# Designing a minibinder against a GatB/YqeY domain

A methionine on one of the target's helices, ringed by nonpolar binder side chains, stands out in a site otherwise rich in lysine and arginine. The target is a GatB/YqeY domain-containing protein from a Paceibacterota bacterium, and the binder is a 78-residue helical miniprotein. All structures and binding changes here are computed predictions, not experimental observations.

Target sequence: MSLQEQLMDEMKTAMKAKDLVRLNIIRLIRSEVKNFEIDHGLADDPTVEKLIKKMLNQQLDALEDFKKAGREDLINEAEAEIKVLKSYLPEQVSDQELEKFIQEFVNKSDLKDFGPLMGKITKELAAKADGSRVATMLKKVLAN

Starting binder: GLSKEEAERIIEEGLRRFARRMREARRREGLSEAELARAFESELIDIILELMDRDPDVLDYVDLTWADELADEVRREV

The predicted pose of the binder on its target:
Amino acid sequence: MSLQEQLMDEMKTAMKAKDLVRLNIIRLIRSEVKNFEIDHGLADDPTVEKLIKKMLNQQLDALEDFKKAGREDLINEAEAEIKVLKSYLPEQVSDQELEKFIQEFVNKSDLKDFGPLMGKITKELAAKADGSRVATMLKKVLAN
Amino acid sequence: GLSKEEAERIIEEGLRRFARRMREARRREGLSEAELARAFESELIDIILELMDRDPDVLDYVDLTWADELADEVRREV
């Protein structure tokens, strides 16, 4: 089952359950996919995952702004939306798992520099960890 | 309740009424293709939710993929 088929099935379920938060997020994802497809043709699963990850990062940025402003209503709404977005991405690795993976990767690699290592580690993890988390952890590992 | 043909007609008529409103909005405000796509996605969902108030089982006999493709077709005519 493709990710677009999953989104359609879950849209139907959300309509029946009156789950308006999930329904709204699915609507936004599908709109972004349709906008992509205007110029590029049918979006495959990796492409849909990239669009969802982009939306997730935008919501994470917005959440930080809401926290700075102390807007609890907007914080709660953003957190609910982030939870739904994450549910369509591969399970994220924990910080402990990420650090262990990065440490082992660096130990086994001939590469020493942040840029080449970042590229290979990000490719290996794919969507299981966002690039900001990977970059922060790699810098930590390289500083030791 | 509703027959499949009645439900499909309601969906199409709703989408075409919305398209007329979007043509006016585009002329007045210059809506982008991205804005139109978002608006039609929202309207399709609203139409289907309204049908479900009449017949909670409407999605058992109306094909959501068909409705989605129809919405895309009508949007492209705007």

That methionine is the target's Met15, part of a nonpolar patch with Met8, Met11 and Leu23. The binder covers the site with its second helix, third helix and the loop between them. Each step mutates the best design so far and is judged against it.

Step 1. Asp60, a loop residue that forms a salt bridge with target Lys16, changes to Leu. When introduced into this binder, the mutation is predicted to impair binding severely. No reliable bound arrangement emerges. Leucine cannot pair with lysine's charge, so the lost bridge may be responsible.

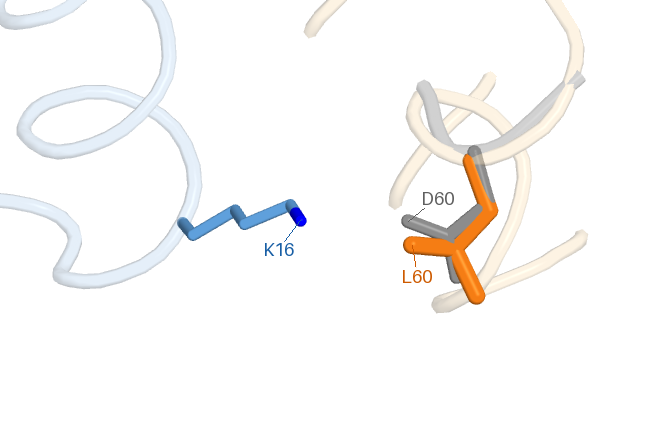
Asp60 to Leu, overlaid on the earlier pose near target Lys16, with the old side chain gray, the new one orange and the target's blue. The close-ups each come from a single predicted structure, whose polar contacts are dashed; the discussion ignores those that don't recur across predictions.

Step 2. Leu64 to Tyr comes with Arg75 to Glu, both in the third helix. Leu64 rests against target Met8, Met11 and Lys12, while Arg75 grazes Ile38. The pair is expected to lower affinity sharply. The binder cannot be placed with confidence, though added polarity beside the methionines is one possible cause.

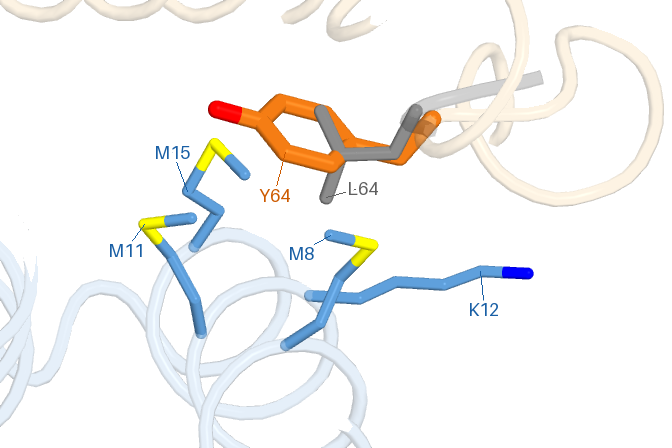
Leu64 to Tyr, with target Met8, Met11, Lys12 and Met15.

Step 3. The mutations are Glu33 to Phe, Ile45 to Ser, Leu49 to Glu and Asp60 to Asn. On the target, Glu33 touches Ile38; Ile45 touches Met11, Met15, Leu23 and Arg27; Leu49 meets Met15; and Asp60 pairs with Lys16. Together they seem to diminish predicted affinity greatly. No dependable complex results, plausibly because polar groups replace those covering the nonpolar patch.

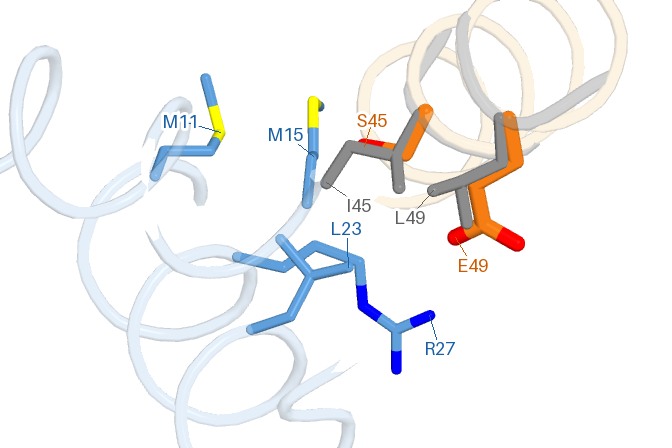
Ile45 to Ser and Leu49 to Glu, overlaid on the earlier pose with target Met11, Met15, Leu23 and Arg27.

Step 4. Glu41 to Ile and Met52 to Gln alter the second helix. Glu41 touches target Arg27 and bridges to Arg30 and Lys34, while Met52 lies against Met15 and Lys16. In this binder, the pair is predicted to improve binding, and both are kept. Ile41 now leans on target Arg30, Ser31 and Lys34, Gln52 hydrogen-bonds to Met15's backbone, and binder Arg38 settles against Ser31. Arginine and lysine have hydrocarbon stems that may suit isoleucine, but either mutation could supply the gain.

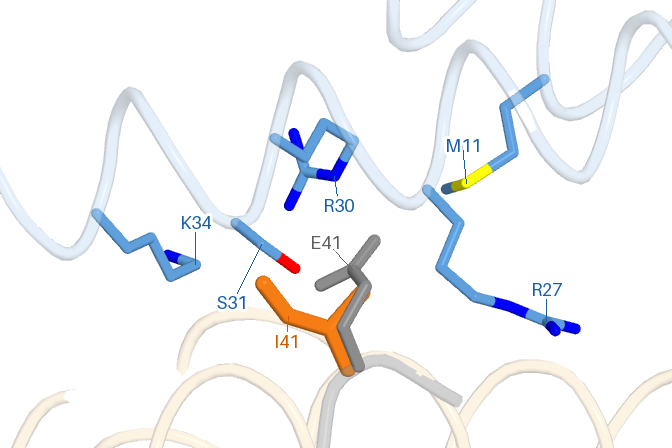
Glu41 to Ile, with target Arg27, Arg30, Ser31 and Lys34.

Step 5. Arg38 to His accompanies Leu64 to Arg. Arg38 contacts target Ser31, and Leu64 contacts Met8 and Lys12. These mutations are expected to lower affinity substantially. His38 hydrogen-bonds to target Ser31, and Arg64 to Met8's backbone while also pairing with Asp9. However, binder Ile41 loses its packing against Lys34, as does Asp68 against Met8. The new polar bonds may not repay the cost of putting a charge beside the methionines.

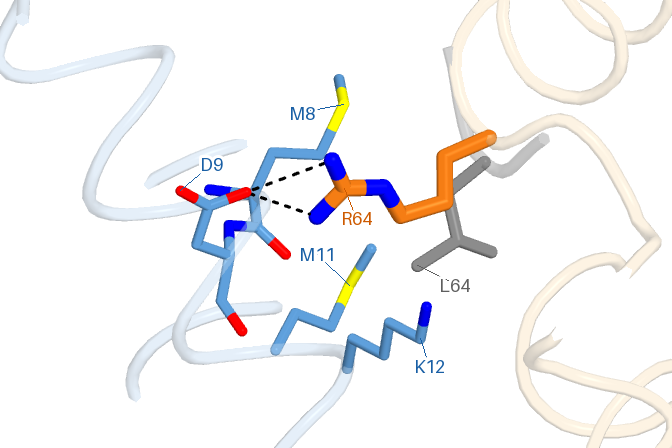
Leu64 to Arg, with target Met8, Asp9, Met11 and Lys12.

Step 6. Leu49 to Val joins Asp72 to Ala. Leu49 covers target Met15 and Leu23, and Asp72 pairs with Lys34. The combination seems to diminish modelled affinity steeply. The binder's placement becomes uncertain, perhaps through valine's shorter reach, the missing charge, or both.

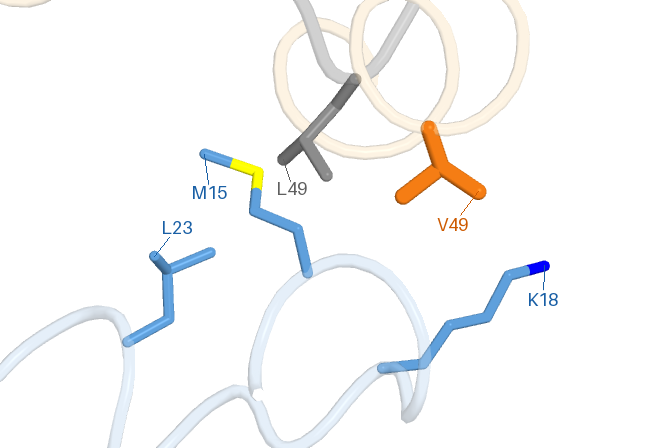
Leu49 to Val, with target Met15, Lys18 and Leu23.

Step 7. Thr65, which brushes target Met8 from the third helix, changes to Asn. Introduced here, the mutation is predicted to improve binding, and it is carried forward. Asn65 touches Met8 just as lightly, so the contacts do not explain the gain.

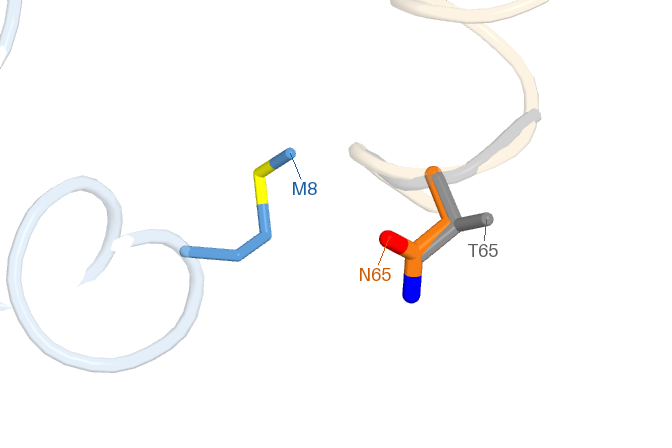
Thr65 to Asn, with target Met8.

Step 8. This step combines Ala34 to Asn, Arg38 to His, Ser42 to Glu and Asp72 to Trp. On the target, Ala34 skims Asn35, Arg38 meets Ser31, Ser42 grazes Arg27, and Asp72 bridges to Lys34. The set is expected to lower affinity. Asn34 rests on Asn35, His38 hydrogen-bonds to Ser31, Glu42 pairs with Arg27, and Trp72 covers Lys34 and Ile38. Losing the Asp72 bridge and binder Ile41's contact with Arg27 may outweigh these additions.

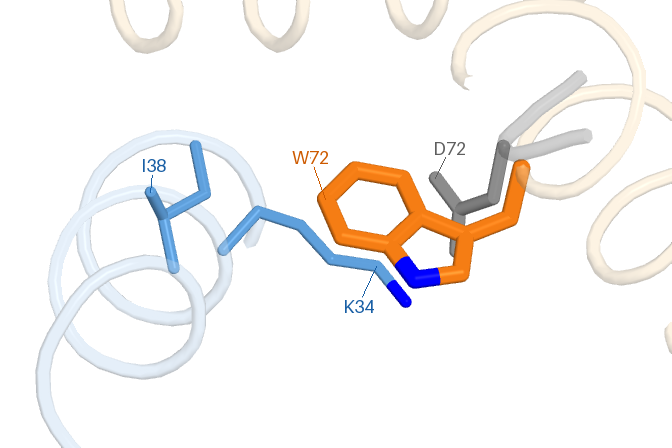
Asp72 to Trp, with target Lys34 and Ile38.

Step 9. Ile41 to Glu, Asp53 to Ala, Leu64 to Phe and Asn65 to Asp arrive together. Ile41 spans target Arg27, Arg30, Ser31 and Lys34; Asp53 pairs with Lys18; Leu64 meets Met8 and Lys12; and Asn65 brushes Met8. They seem to diminish computed affinity greatly. The binder adopts a different pose, with Glu41 bridging to target Lys12 near the like-charged Asp9, Phe64 on Met15 and Lys16, and Ala53 without a steady partner. This rearrangement prevents blaming any single mutation.

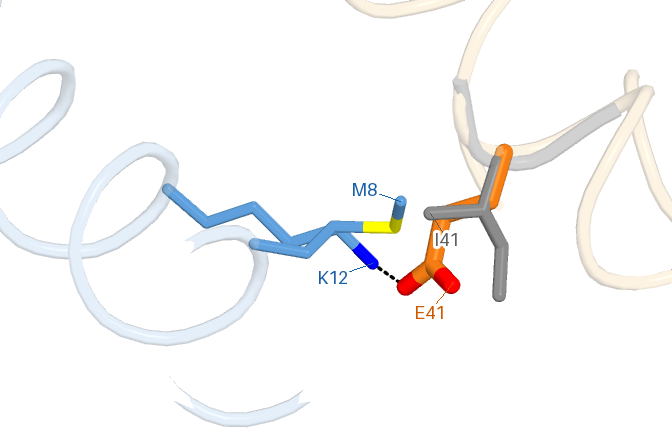
Ile41 to Glu, with target Met8 and Lys12 and the old binder overlaid on the variant's pose.

Step 10. Arg38, lying against target Ser31, changes to Asn. In this binder, the mutation is predicted to have essentially no effect on binding, and it is not kept. Asn38 only skims Ser31 and Asn35, suggesting that arginine's length and charge are dispensable here.

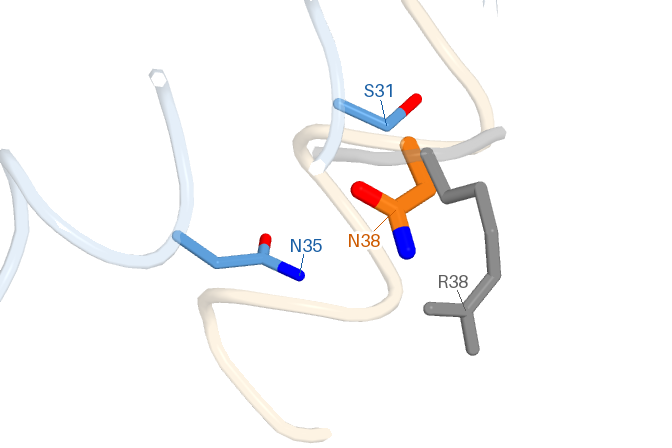
Arg38 to Asn, with target Ser31 and Asn35.

Step 11. Ala34 to Glu accompanies Leu49 to Ile. Ala34 grazes target Asn35, while Leu49 covers Met15 and Leu23. The pair is expected to lower affinity sharply. Glu34 rests on Asn35, but Ile49 loses Met15 and scarcely reaches Leu23, and binder Glu33 loses its packing against Ile38. Isoleucine, like valine, branches close to the backbone, a shape that may fit poorly here.

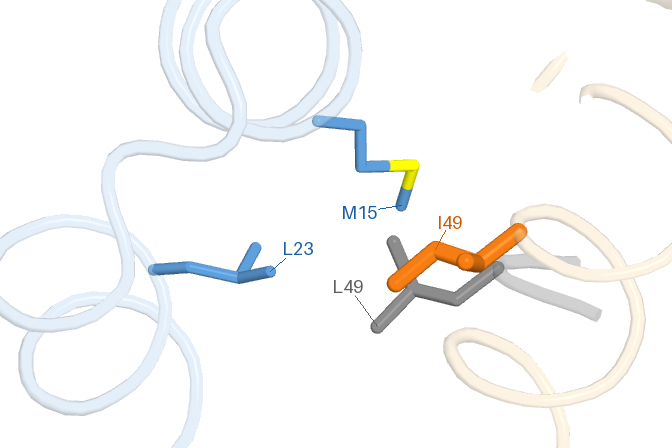
Leu49 to Ile, with target Met15 and Leu23.

Step 12. The mutations are Leu2 to Ile, Arg38 to Asn, Ile48 to Leu and Arg75 to Trp. Leu2 has no stable target contact, Arg38 meets target Ser31, Ile48 meets Met15, and Arg75 brushes Ile38. Together they seem to enhance predicted affinity, and all are kept. Asn38 touches Ser31 and hydrogen-bonds to Asn35, Leu48 stays on Met15, and Trp75 lies against Ile38. The new bond and ring contact may outweigh the packing that Ile41 loses with target Arg27 and Ser31, and Ile45 with Met15.

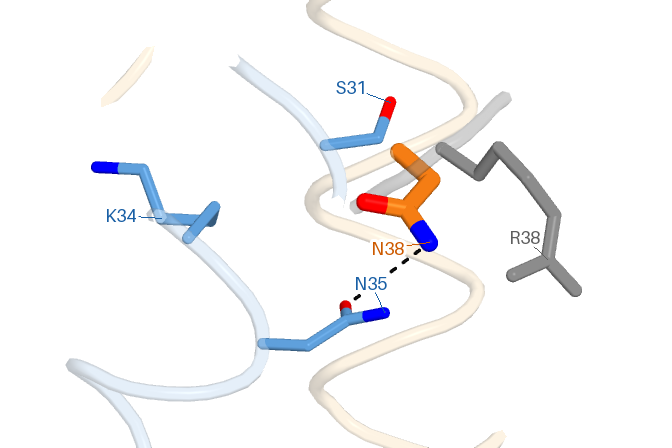
Arg38 to Asn, with target Ser31, Lys34 and Asn35.

Step 13. Lys4, in the first helix and without lasting target contact, changes to Arg. When introduced, it is predicted to make little difference to binding and is not adopted. Arg4 also finds no partner, which probably explains the result.

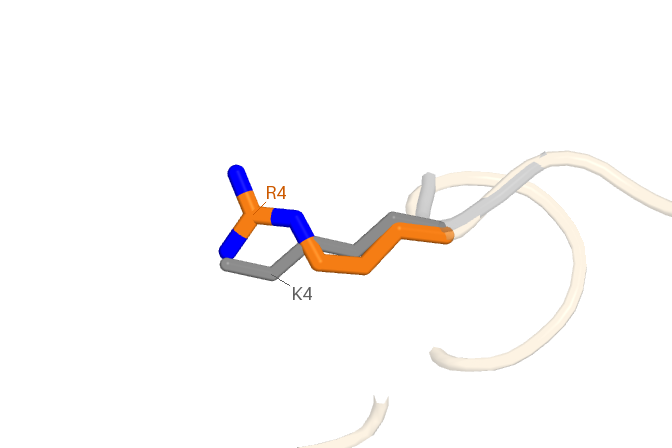
Lys4 to Arg, with no target residue near enough to draw.

Step 14. Leu64, now against target Met8, Lys12 and Met15, changes to Phe. The mutation is expected to leave affinity about intact, and leucine stays. The ring also reaches Met11, and binder Ile45 regains Met15, while binder Leu59 loses its packing against Lys12. The patch apparently accepts a larger nonpolar group without rewarding it.

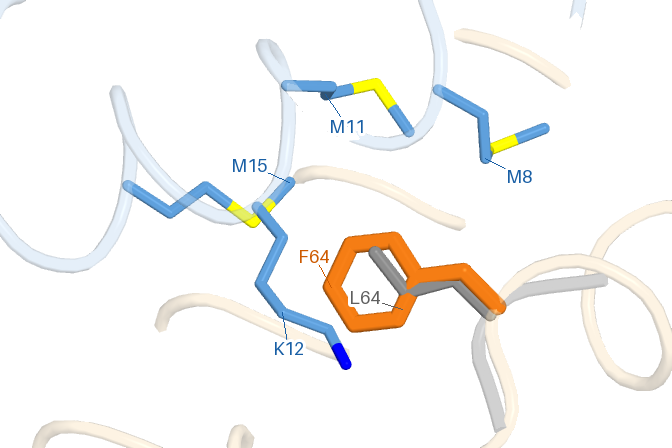
Leu64 to Phe, with target Met8, Met11, Lys12 and Met15.

Step 15. Ile45 to Trp joins Trp75 to Arg. Ile45 contacts target Met11, Leu23 and Arg27, and Trp75 covers Ile38. The pair seems to diminish modelled affinity severely. Trp45 additionally reaches target Met15 and Ile26, but Arg75 has no steady partner, binder Ala37 leaves Lys34, and Asn38 switches its hydrogen bond from Asn35 to Ser31. Bulk at position 45 may shift the helix, or uncovering Ile38 may be costly.

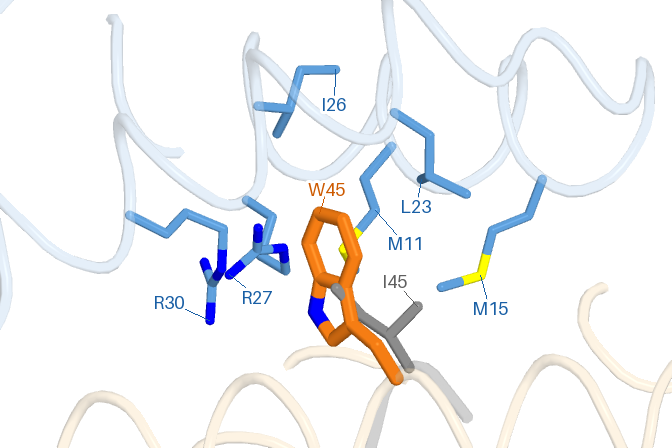
Ile45 to Trp, with target Met11, Met15, Leu23, Ile26 and Arg27.

Step 16. Asn38 to Met comes with Ile41 to Leu. Asn38 engages target Ser31 and Asn35, and Ile41 touches Lys34. In this binder, the pair is predicted to have no appreciable effect on binding and is set aside. Met38 keeps Ser31 but loses the hydrogen bond, while Leu41 moves onto Arg27, Arg30 and Ser31. Binder Asp68 also gains a bridge to Lys34, so gains and losses may cancel.

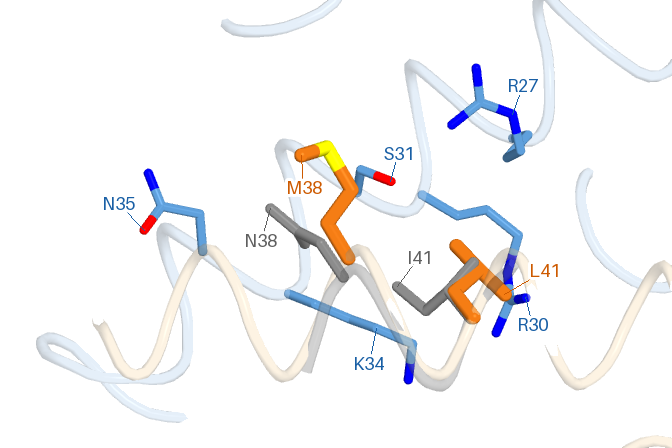
Ile41 to Leu and Asn38 to Met, with target Arg27, Arg30, Ser31, Lys34 and Asn35.

Step 17. Leu64, still against target Met8, Lys12 and Met15, changes to Tyr. This mutation is expected to lower affinity greatly. Tyr64 contacts Met8 and Met11 but loses Lys12 and Met15. Since phenylalanine is tolerated in the same background, the likely cause is tyrosine's hydroxyl, which is costly to bury without a partner.

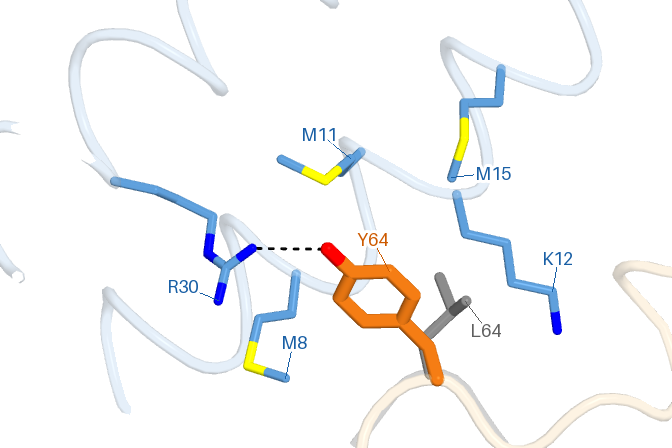
Leu64 to Tyr, with target Met8, Met11, Lys12, Met15 and Arg30.

The best design overall comes from step 12, with a confidently modelled interface and predicted binding far better than at the start. It carries Leu2 to Ile, Arg38 to Asn, Glu41 to Ile, Ile48 to Leu, Met52 to Gln, Thr65 to Asn and Arg75 to Trp.

Final binder: GISKEEAERIIEEGLRRFARRMREARRREGLSEAELANAFISELIDILLELQDRDPDVLDYVDLNWADELADEVWREV

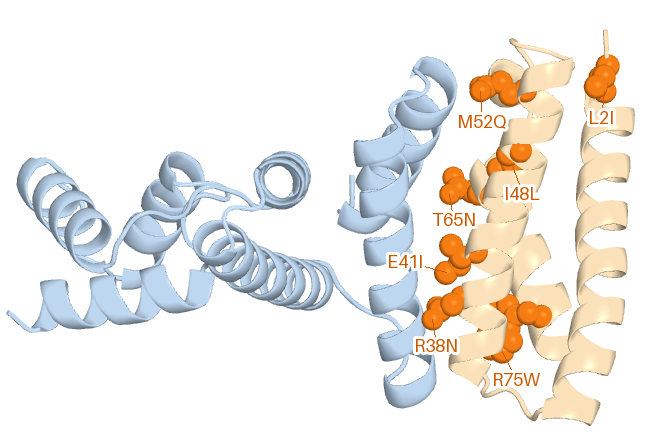
The final complex, with the target pale blue, the binder pale orange and side chains that differ from the start as orange spheres.

The predictions favor a nonpolar core, with binder Ile45, Leu48, Leu49, Leu59 and Leu64 covering the target's methionine patch. Position 64 accepts leucine or phenylalanine. Around this core, binder Asp53, Asp60, Asp68 and Asp72 pair with target Lys18, Lys16, Arg30 and Lys34 respectively, though only Asp60 is tested alone. Favored combinations also include an aliphatic residue at 41, hydrogen-bonding amides at 38 and 52, and tryptophan at 75 over target Ile38. Asn65 helps for reasons that remain unclear.

The predictions most directly discourage tyrosine at binder position 64 and replacing Asp60 with leucine. Combined mutations also warn against arginine at 64, serine or tryptophan at 45, charged or beta-branched residues at 49, and removing the acids at 53 and 72.